Antibody Fv substitutions against an Erysipelotrichales helix-turn-helix protein

The target is a DNA-binding helix-turn-helix protein from Erysipelotrichales, possibly just one domain of it: MATKKDFIDIIASKMEMMNITQTELAKKVGVSRRSMSSYMCKISEPSLETLARICKVCELDFNYIFGIIANEECISDLFLKQDEMQLVKLYRELDDVQKNKFIEVAESLNSVLKK

The starting Fv, numbered sequentially along each chain: VH: EVQLVQSGAEVKKPGASVKVSCKASGYKFTKYYMYWVRQAPGQGLEWIGEILAEDGDENFNEKFKSRATLTVDTSTSTAYLELSSLRSEDTAVYYCARYGVPDYWGQGTLVTVSS VL: DIQMTQSPSSLSASVGDRVTITCKASQNNGGPAAWFQQKPGKAPKGLIYSTSKRDSGVPSRFSGSGSGTDFTLTISSLQPEDFATYYCQQQSDDPLTFGQGTKVEIK

Computed backbone of the complex, before any changes:
Amino acid sequence: MATKKDFIDIIASKMEMMNITQTELAKKVGVSRRSMSSYMCKISEPSLETLARICKVCELDFNYIFGIIANEECISDLFLKQDEMQLVKLYRELDDVQKNKFIEVAESLNSVLKK
Amino acid sequence: EVQLVQSGAEVKKPGASVKVSCKASGYKFTKYYMYWVRQAPGQGLEWIGEILAEDGDENFNEKFKSRATLTVDTSTSTAYLELSSLRSEDTAVYYCARYGVPDYWGQGTLVTVSS
Amino acid sequence: DIQMTQSPSSLSASVGDRVTITCKASQNNGGPAAWFQQKPGKAPKGLIYSTSKRDSGVPSRFSGSGSGTDFTLTISSLQPEDFATYYCQQQSDDPLTFGQGTKVEIK
């Protein structure tokens, strides 16, 4: 069963766990208390930059929260898990010739492992 | 359901003080500002100030700051407005309201100031 | 302080009419506006928040628009239950301020 969660509710829950008040969050993020109150009451929405700062302070995954805002199911499928990201980082260290070889080896390895 | 239930009507003499209560139920009392608005007979709405139960953050319309006191009792989920040095022009209906979408309002408390 | 000036102060219209109420902020950063409906003897009720978004349960005949200092509330087809006083409010800067109100009477 899939449920769509309001991203403000997720932020509020995290603030409760971290014992951070709206007023403290506003100071750490660099927005007025009026603006923060409007976000938390769902009267207005933060800019993407402000949301990123909120996520940083609240130790929340910005990509996950952005997927909820966009109401886009496939956005979460585009974001990589940590082990997947590590693999991407290794791949990105290679030049184009090496990248082609990496893919050929990976395909061969997958064929062996799928057996 | 969200409810804001205010104390009953008051009749006061000039120079006295009044304390209006607003008991909240049906939502997380500490997570929203409670604001106070008054309306003199036949007149418009005037914002007095607000208080956040979470940390006691309060903000006032400067017109009232010297005479108004906002408090909360989180154990009873009750907000209070105290207005001192009453004058005849303070005769009004006083409302509490939970800031947000949707907004919720108390039923109003008539305070009559007359000699 | 940001003052909100509503016009007209009152109006009379027939059921089915299109009604437009305007609200002007004294400063360019009057921010998002909200609109409230108040019926006699009742507390106000929010209709529009964030300039153009309807509160839950508000009929679609109510709409808000505006930017900068100029904001409008429009009732596209006035109904008998829309007899009320309407207030705008700026929500960007302290103190929060209301317009003077617009009384809508139905013929």

Nothing here has been measured: all structures and binding outcomes are predictions.

1. The first mutant combines heavy-chain Lys31→Thr with light-chain Ser50→Leu and Asp94→Gln. Lys31 makes a backbone hydrogen bond to target Gln22, Ser50 grazes target Ile43, and Asp94 forms salt bridges with target Arg33 and Arg34. The expected result is a much weaker binder, with no reliable pose. Removing a negative charge beside those arginines is a plausible cause.

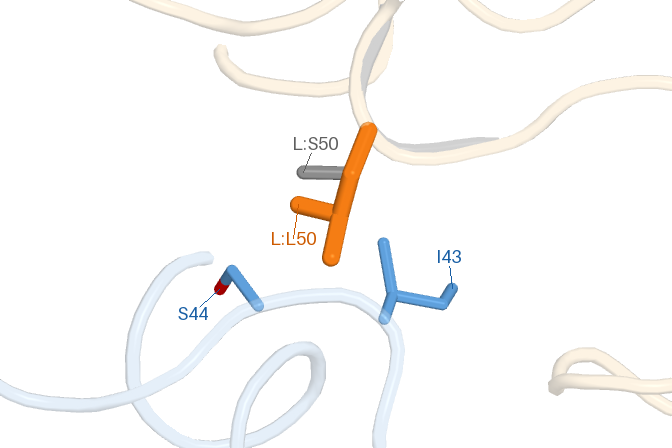
Light-chain Ser50→Leu laid onto the earlier pose near target Ile43 and Ser44, with old side chains gray, new ones orange and target residues blue. In every panel, a dashed line is a polar contact in that particular model; the discussion ignores those that don't recur across predictions.

2. Next come heavy-chain Tyr33→Arg, Leu52→Val and Tyr99→Val. Tyr33 rests on target Ser37, and Leu52 brushes Gln22 and Thr23. Tyr99, in CDR-H3, covers target Ser37, Cys41 and Ile43 and hydrogen-bonds to Ser38. This mutant is expected to be a far weaker binder and cannot be placed confidently. Valine lacks tyrosine's reach and hydroxyl, and the added arginine may repel the target's own.

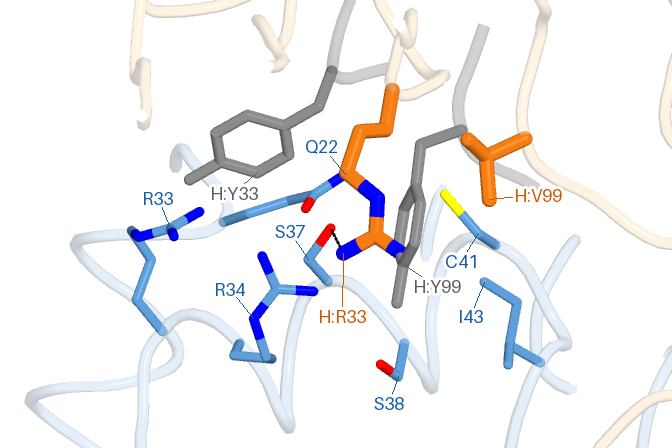
Heavy-chain Tyr33→Arg and Tyr99→Val, with target Arg33, Ser37, Cys41 and Ile43.

3. Heavy-chain Leu52→Arg and Tyr99→Thr join light-chain Ser92→Glu. Tyr99 spans target Ser37 to Ile43, while Leu52 only skims Gln22 and Thr23, and Ser92 skims Arg34. A weaker binder is expected, again without a trustworthy pose. Threonine has a hydroxyl but is probably too short to replace the ring.

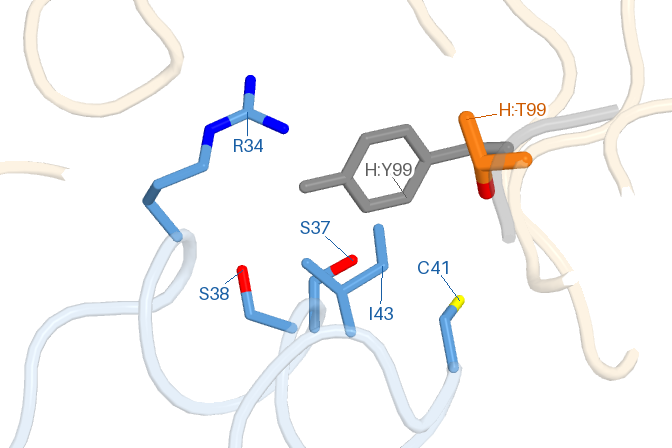
Heavy-chain Tyr99→Thr laid onto the earlier pose, with target Ser37, Ser38, Cys41 and Ile43.

4. Heavy-chain Glu50→Thr and Leu52→Ile both fall in CDR-H2. Glu50 pairs with target Arg33 and Arg34, and Leu52 lightly touches Gln22 and Thr23. The mutant is expected to be a much weaker binder, and its pose is unresolved. Losing the carboxylate seems the likelier cause, though isoleucine's branching could contribute.

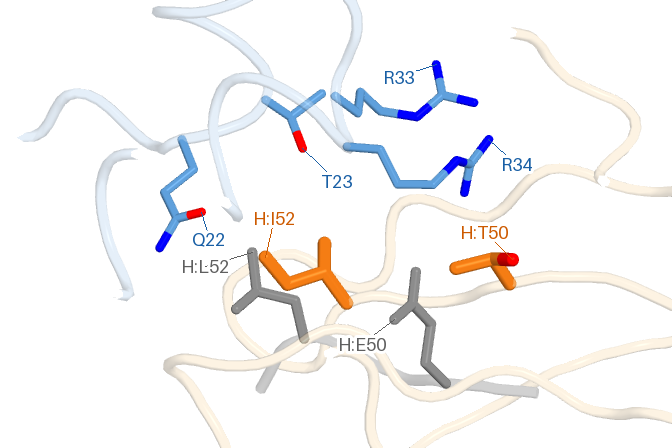
Heavy-chain Glu50→Thr and Leu52→Ile, with target Gln22, Thr23, Arg33 and Arg34.

5. Light-chain Gly31→Ser and Pro32→Met replace CDR-L1 residues with no steady target contact. Together they are expected to give a stronger binder, which becomes the parent sequence. Met32 now packs against Ser44 in a target loop, while Ser31 stays clear. Methionine's long, flexible side chain may extend the interface, but replacing glycine and proline could also reshape CDR-L1.

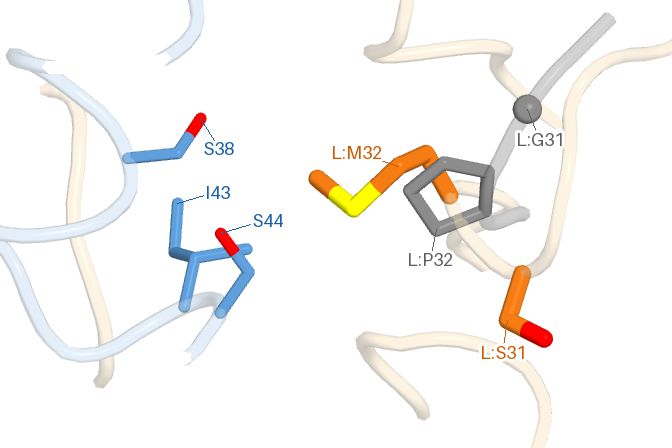
Light-chain Gly31→Ser and Pro32→Met, with target Ser38, Ile43 and Ser44.

6. Heavy-chain Tyr99→Asn accompanies light-chain Asp94→Gly and Leu96→Phe. Tyr99 covers the target's Ser37 to Ile43 patch, Asp94 pairs with Arg33 and Arg34, and Leu96 leans on Arg34. Expect a far weaker binder than the parent sequence, with no dependable pose. Ring packing and charge pairing are removed together, and either could explain it.

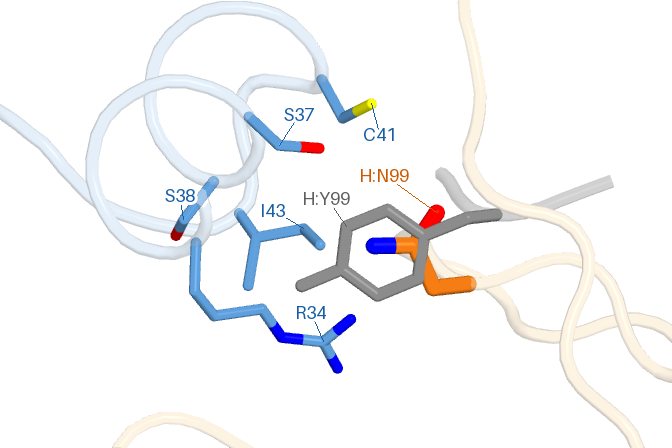
Heavy-chain Tyr99→Asn, with target Arg34, Ser37, Cys41 and Ile43.

7. This mutant carries heavy-chain Lys31→Arg and Val101→Ala, plus light-chain Asp55→Ala. Lys31 bonds through backbone to target Gln22, Val101 touches Ile43, and light-chain Asp55 has no lasting contact. It is expected to be a stronger binder and takes over as the parent sequence. Arg31 keeps the Gln22 bond, packs on target Ala12 and forms a salt bridge with Asp9, probably thanks to its far-reaching guanidinium group. Ala101 retains Ile43 and adds a backbone-to-backbone hydrogen bond with target Cys41. The credit cannot be divided among the substitutions.

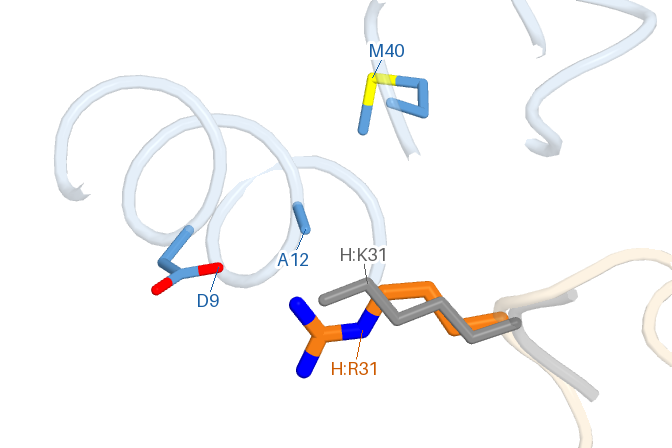
Heavy-chain Lys31→Arg, with target Asp9, Ala12 and Met40.

8. Heavy-chain Lys28→Asn and Asn59→Asp are paired with light-chain Asp94→Gln. Lys28 forms a salt bridge with target Glu16, Asn59 lies against Arg33, and Asp94 engages Arg33 and Arg34. The combination is expected to be a much weaker binder. Asn28 and Gln94 merely graze Glu16 and Arg34 respectively, and Asp59 has no steady contact. Neutral amides apparently cannot replace the salt bridges, and an acid placed elsewhere does not compensate.

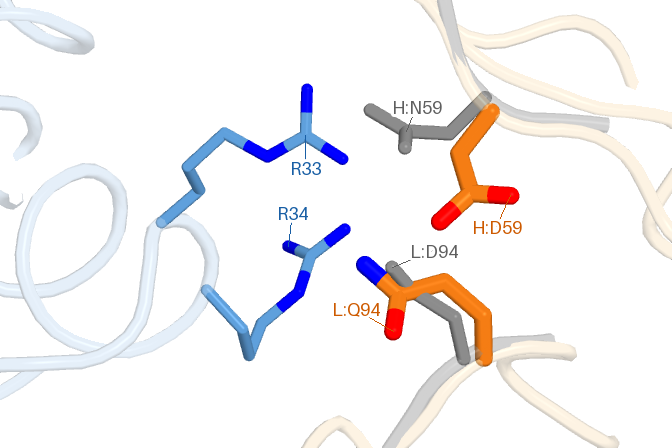
Light-chain Asp94→Gln and heavy-chain Asn59→Asp, with target Arg33 and Arg34.

9. Here heavy-chain Asp55→Leu and Asp57→Asn come with light-chain Leu96→Trp. Asp55 hydrogen-bonds to target Thr21 and Thr23, Asp57 pairs with Arg33, and Leu96 contacts Arg34. A far weaker binder is expected, and no convincing pose emerges. Leucine cannot accept the threonines' hydrogen bonds, asparagine lacks the charge, and tryptophan may crowd Arg34.

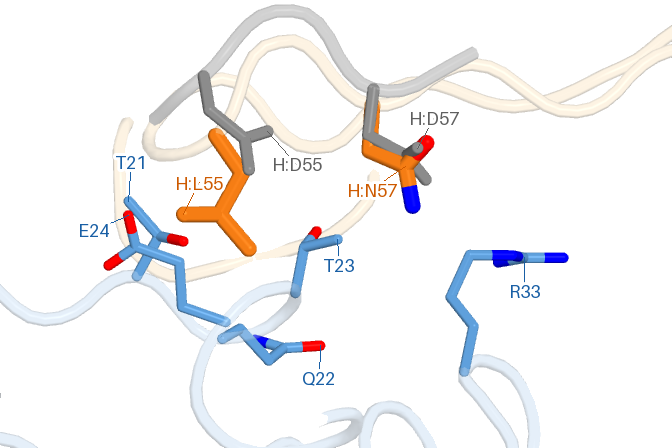
Heavy-chain Asp55→Leu and Asp57→Asn laid onto the earlier pose, with target Thr21, Thr23 and Arg33.

10. Light-chain Asn29→Ile in CDR-L1 and Arg54→Leu in CDR-L2 alter residues that make no steady target contact. This mutant is expected to be a stronger binder and is the new parent sequence. Neither new side chain engages the target, although heavy-chain Tyr99 gains packing on target Arg34. The effect may be indirect, and the contacts do not really explain it.

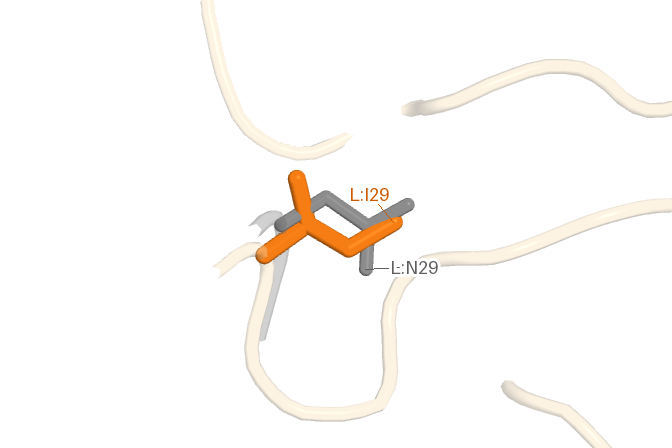
Light-chain Asn29→Ile, with no target residue close enough to draw.

11. Heavy-chain Tyr33→Trp and Tyr99→His and light-chain Tyr49→Phe all exchange rings. Tyr33 sits on target Ser37, framework Tyr49 on Ile43, and Tyr99 reaches from Arg34 to Ile43. The mutant is expected to be a much weaker binder. Trp33 adds hydrogen bonds to target Gln22 and Ser37, and Phe49 keeps Ile43, but His99 holds only Cys41 and Ile43. Heavy-chain Asp55 also loses its threonine bonds, while Asp57 picks up Thr23. The new bonds apparently do not offset the smaller ring and rearranged CDR-H2 contacts.

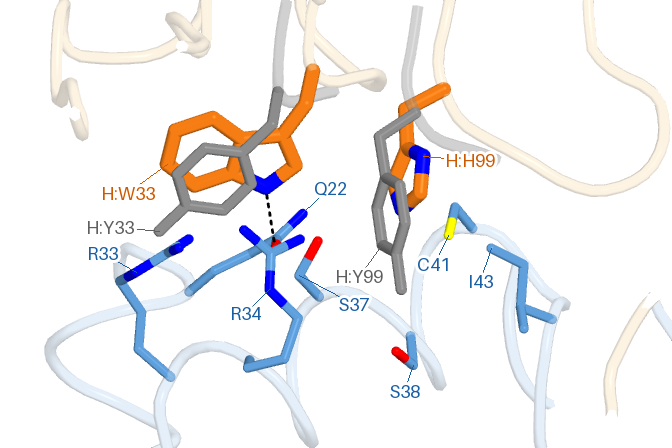
Heavy-chain Tyr33→Trp and Tyr99→His, with target Gln22, Arg34, Ser37, Cys41 and Ile43.

12. Now take heavy-chain Asn59→Pro and Ala101→Val. Asn59 packs against and hydrogen-bonds to target Arg33, while Ala101 contacts Cys41 and Ile43. The pair is expected to make a weaker binder. Pro59 keeps the packing but loses the hydrogen bond, a possible cause, and heavy-chain Tyr99 leaves Arg34. Val101 preserves the Ile43 contact and the Cys41 backbone bond, so that bond does not require alanine.

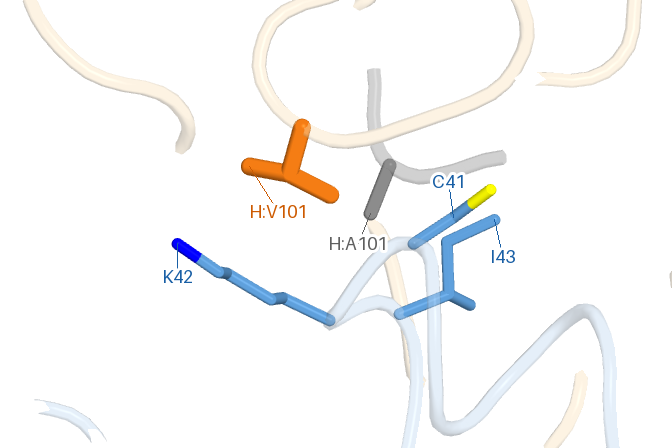
Heavy-chain Ala101→Val, with target Cys41, Lys42 and Ile43.

13. Heavy-chain Asp55→His, Asp57→Gln and Asn59→Tyr rework CDR-H2. Asp55 bonds to target Thr21 and Thr23, Asp57 touches Thr23 and pairs with Arg33, and Asn59 bonds to Arg33. Relative to the parent sequence, a weaker binder is expected. His55 just brushes Thr23, Gln57 disengages, Tyr59 only packs on Arg33, and heavy-chain Tyr99 loses Arg34. Heavy-chain Tyr33 and Glu50 pick up Arg33, but short polar side chains seem to fit this loop better.

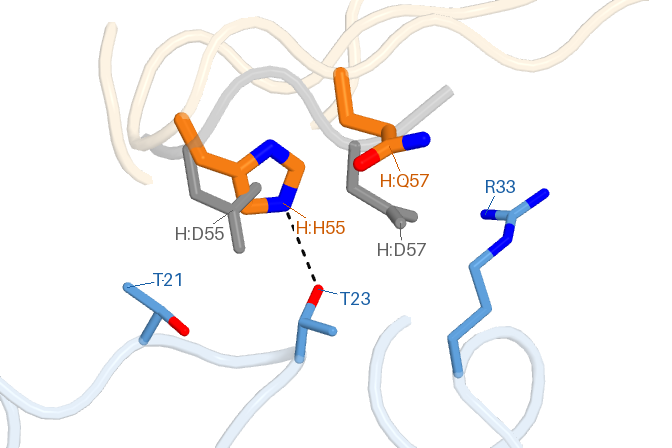
Heavy-chain Asp55→His and Asp57→Gln, with target Thr21, Thr23 and Arg33.

14. Heavy-chain Tyr33→Trp and Tyr99→Asp are combined with light-chain Leu96→Asp. Tyr33 contacts target Ser37, Leu96 contacts Arg34, and Tyr99 stretches from Arg34 to Ile43. This one is expected to be a far weaker binder, with no credible pose. Acids near Arg34 might look attractive, but these replace packing residues, and burying a charge without a well-placed partner is costly.

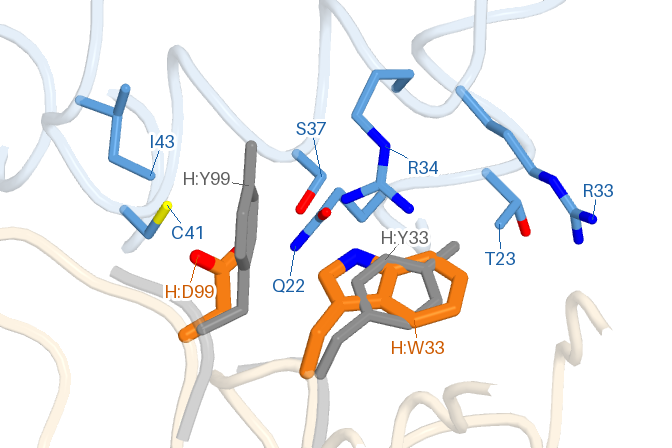
Heavy-chain Tyr33→Trp and Tyr99→Asp laid onto the earlier pose, with target Arg34, Ser37, Cys41 and Ile43.

15. Heavy-chain Lys28→Asn and Arg31→His change CDR-H1. Lys28 pairs with target Glu16, and Arg31 pairs with Asp9 and bonds to Gln22, while sitting near the like-charged Lys42. The expectation is a weaker binder. Asn28 loses contact, and His31 keeps only the backbone bond to Gln22. The salt bridges to this acidic helix seem to outweigh any repulsion from Lys42.

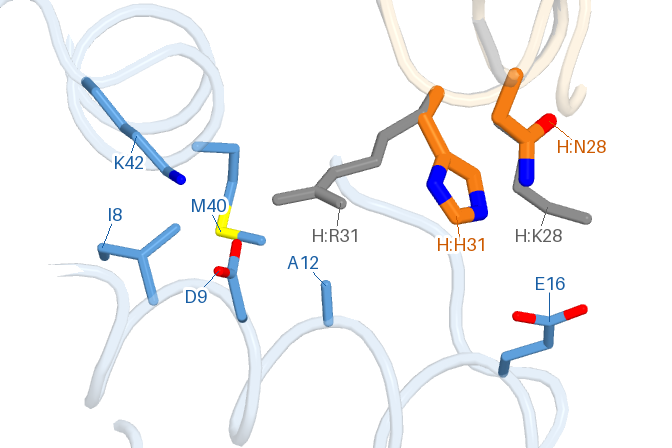
Heavy-chain Lys28→Asn and Arg31→His, with target Asp9, Glu16 and Lys42.

16. With heavy-chain Tyr32→Trp and Asp55→Asn, the affected contacts are Tyr32's packing on target Cys41 and Asp55's bonds to Thr21 and Thr23. The mutant is expected to be a weaker binder. Trp32 extends onto target Lys42 and heavy-chain Glu50 gains Arg33, but Asn55 only grazes Thr21. Heavy-chain Arg31 and Leu52 lose contacts with Gln22, and Glu54 its packing on Thr21. Either the bulkier ring or the missing carboxylate could loosen this region.

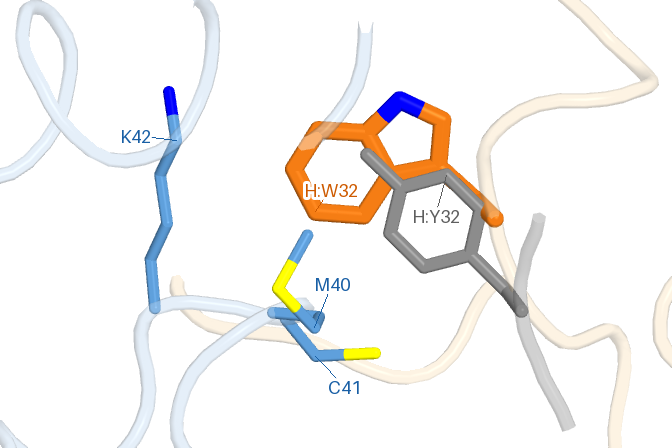
Heavy-chain Tyr32→Trp, with target Met40, Cys41 and Lys42.

17. Heavy-chain Glu58→Ile and Ala101→Val go with light-chain Asp93→Ser. Glu58 skims target Arg33, Asp93 skims Arg34, and Ala101 contacts Cys41 and Ile43. A weaker binder is expected here. Ile58 has no steady contact, while Ser93 and Val101 keep the existing ones. As in mutant 12, heavy-chain Tyr99 loses Arg34, so valine may nudge CDR-H3. Removing acids near the arginines could also weaken longer-range attraction.

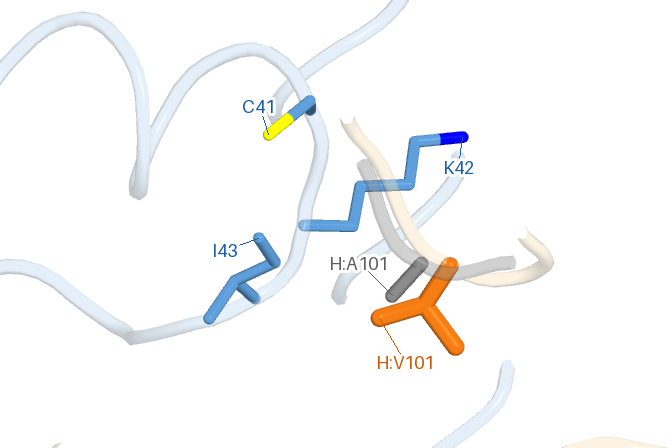
Heavy-chain Ala101→Val beside target Cys41, Lys42 and Ile43.

18. Heavy-chain Glu50→Leu is combined with light-chain Asp94→Glu. Glu50 forms a salt bridge with target Arg34, and Asp94 with both Arg33 and Arg34. The result is expected to be a much weaker binder. Leu50 scarcely meets Arg34, and Glu94 holds Arg34 but not Arg33. Other contacts shift, with heavy-chain Arg31 trading target Asp9 for Glu16. Both the charge and its exact placement probably matter around these arginines.

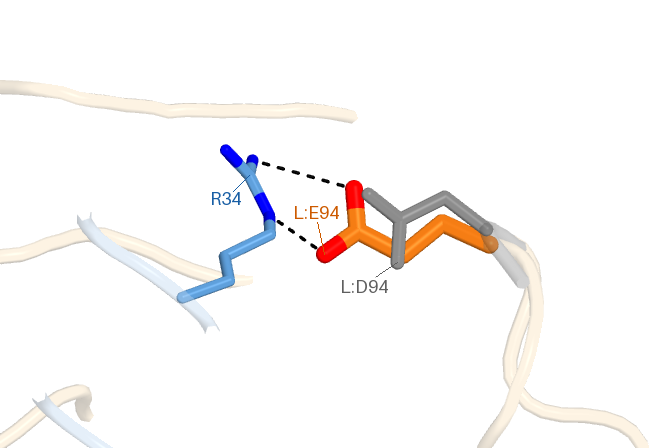
Light-chain Asp94→Glu with target Arg34, the old binder laid onto the new pose.

The best design overall is mutant 10, which is expected to be a much stronger binder than the start, with a moderately confident predicted interface. It carries heavy-chain Lys31→Arg and Val101→Ala, and light-chain Asn29→Ile, Gly31→Ser, Pro32→Met, Arg54→Leu and Asp55→Ala.

Its sequence is: VH: EVQLVQSGAEVKKPGASVKVSCKASGYKFTRYYMYWVRQAPGQGLEWIGEILAEDGDENFNEKFKSRATLTVDTSTSTAYLELSSLRSEDTAVYYCARYGAPDYWGQGTLVTVSS VL: DIQMTQSPSSLSASVGDRVTITCKASQNIGSMAAWFQQKPGKAPKGLIYSTSKLASGVPSRFSGSGSGTDFTLTISSLQPEDFATYYCQQQSDDPLTFGQGTKVEIK

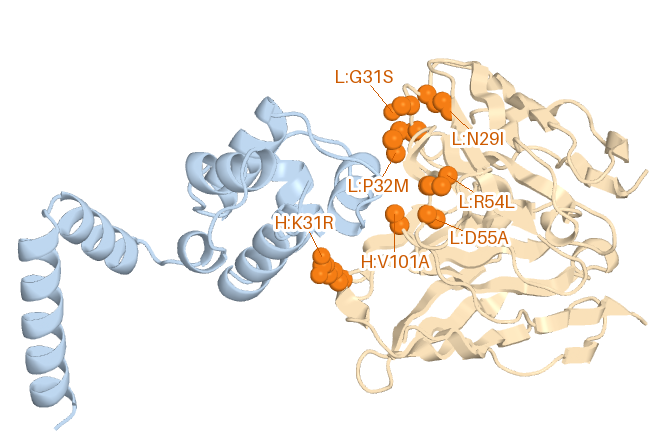
The final complex, with the target pale blue, the binder pale orange and side chains that differ from the start as orange spheres.

The predictions favor matching charge to each part of this target. Its Arg33 and Arg34 suit acids at heavy-chain Glu50 and Asp57 and light-chain Asp94, supported by heavy-chain Asn59 and light-chain Leu96. Its Asp9 and Glu16 suit long basic side chains, heavy-chain Arg31 and Lys28, while its Thr21 and Thr23 suit the short hydrogen-bond acceptor of heavy-chain Asp55.

Across target Ser37, Ser38, Cys41 and Ile43, the predictions favor heavy-chain Tyr99, with its ring and hydroxyl, alongside Tyr32, Tyr33 and a small Ala101. Light-chain Tyr49 and Met32 pack against the target's Ile43 and Ser44 loop. Since substitutions always come in groups, these preferences are inferences. The predictions argue against shrinking heavy-chain Tyr99, neutralizing the salt bridges, or swapping packing residues for acids or bulkier rings.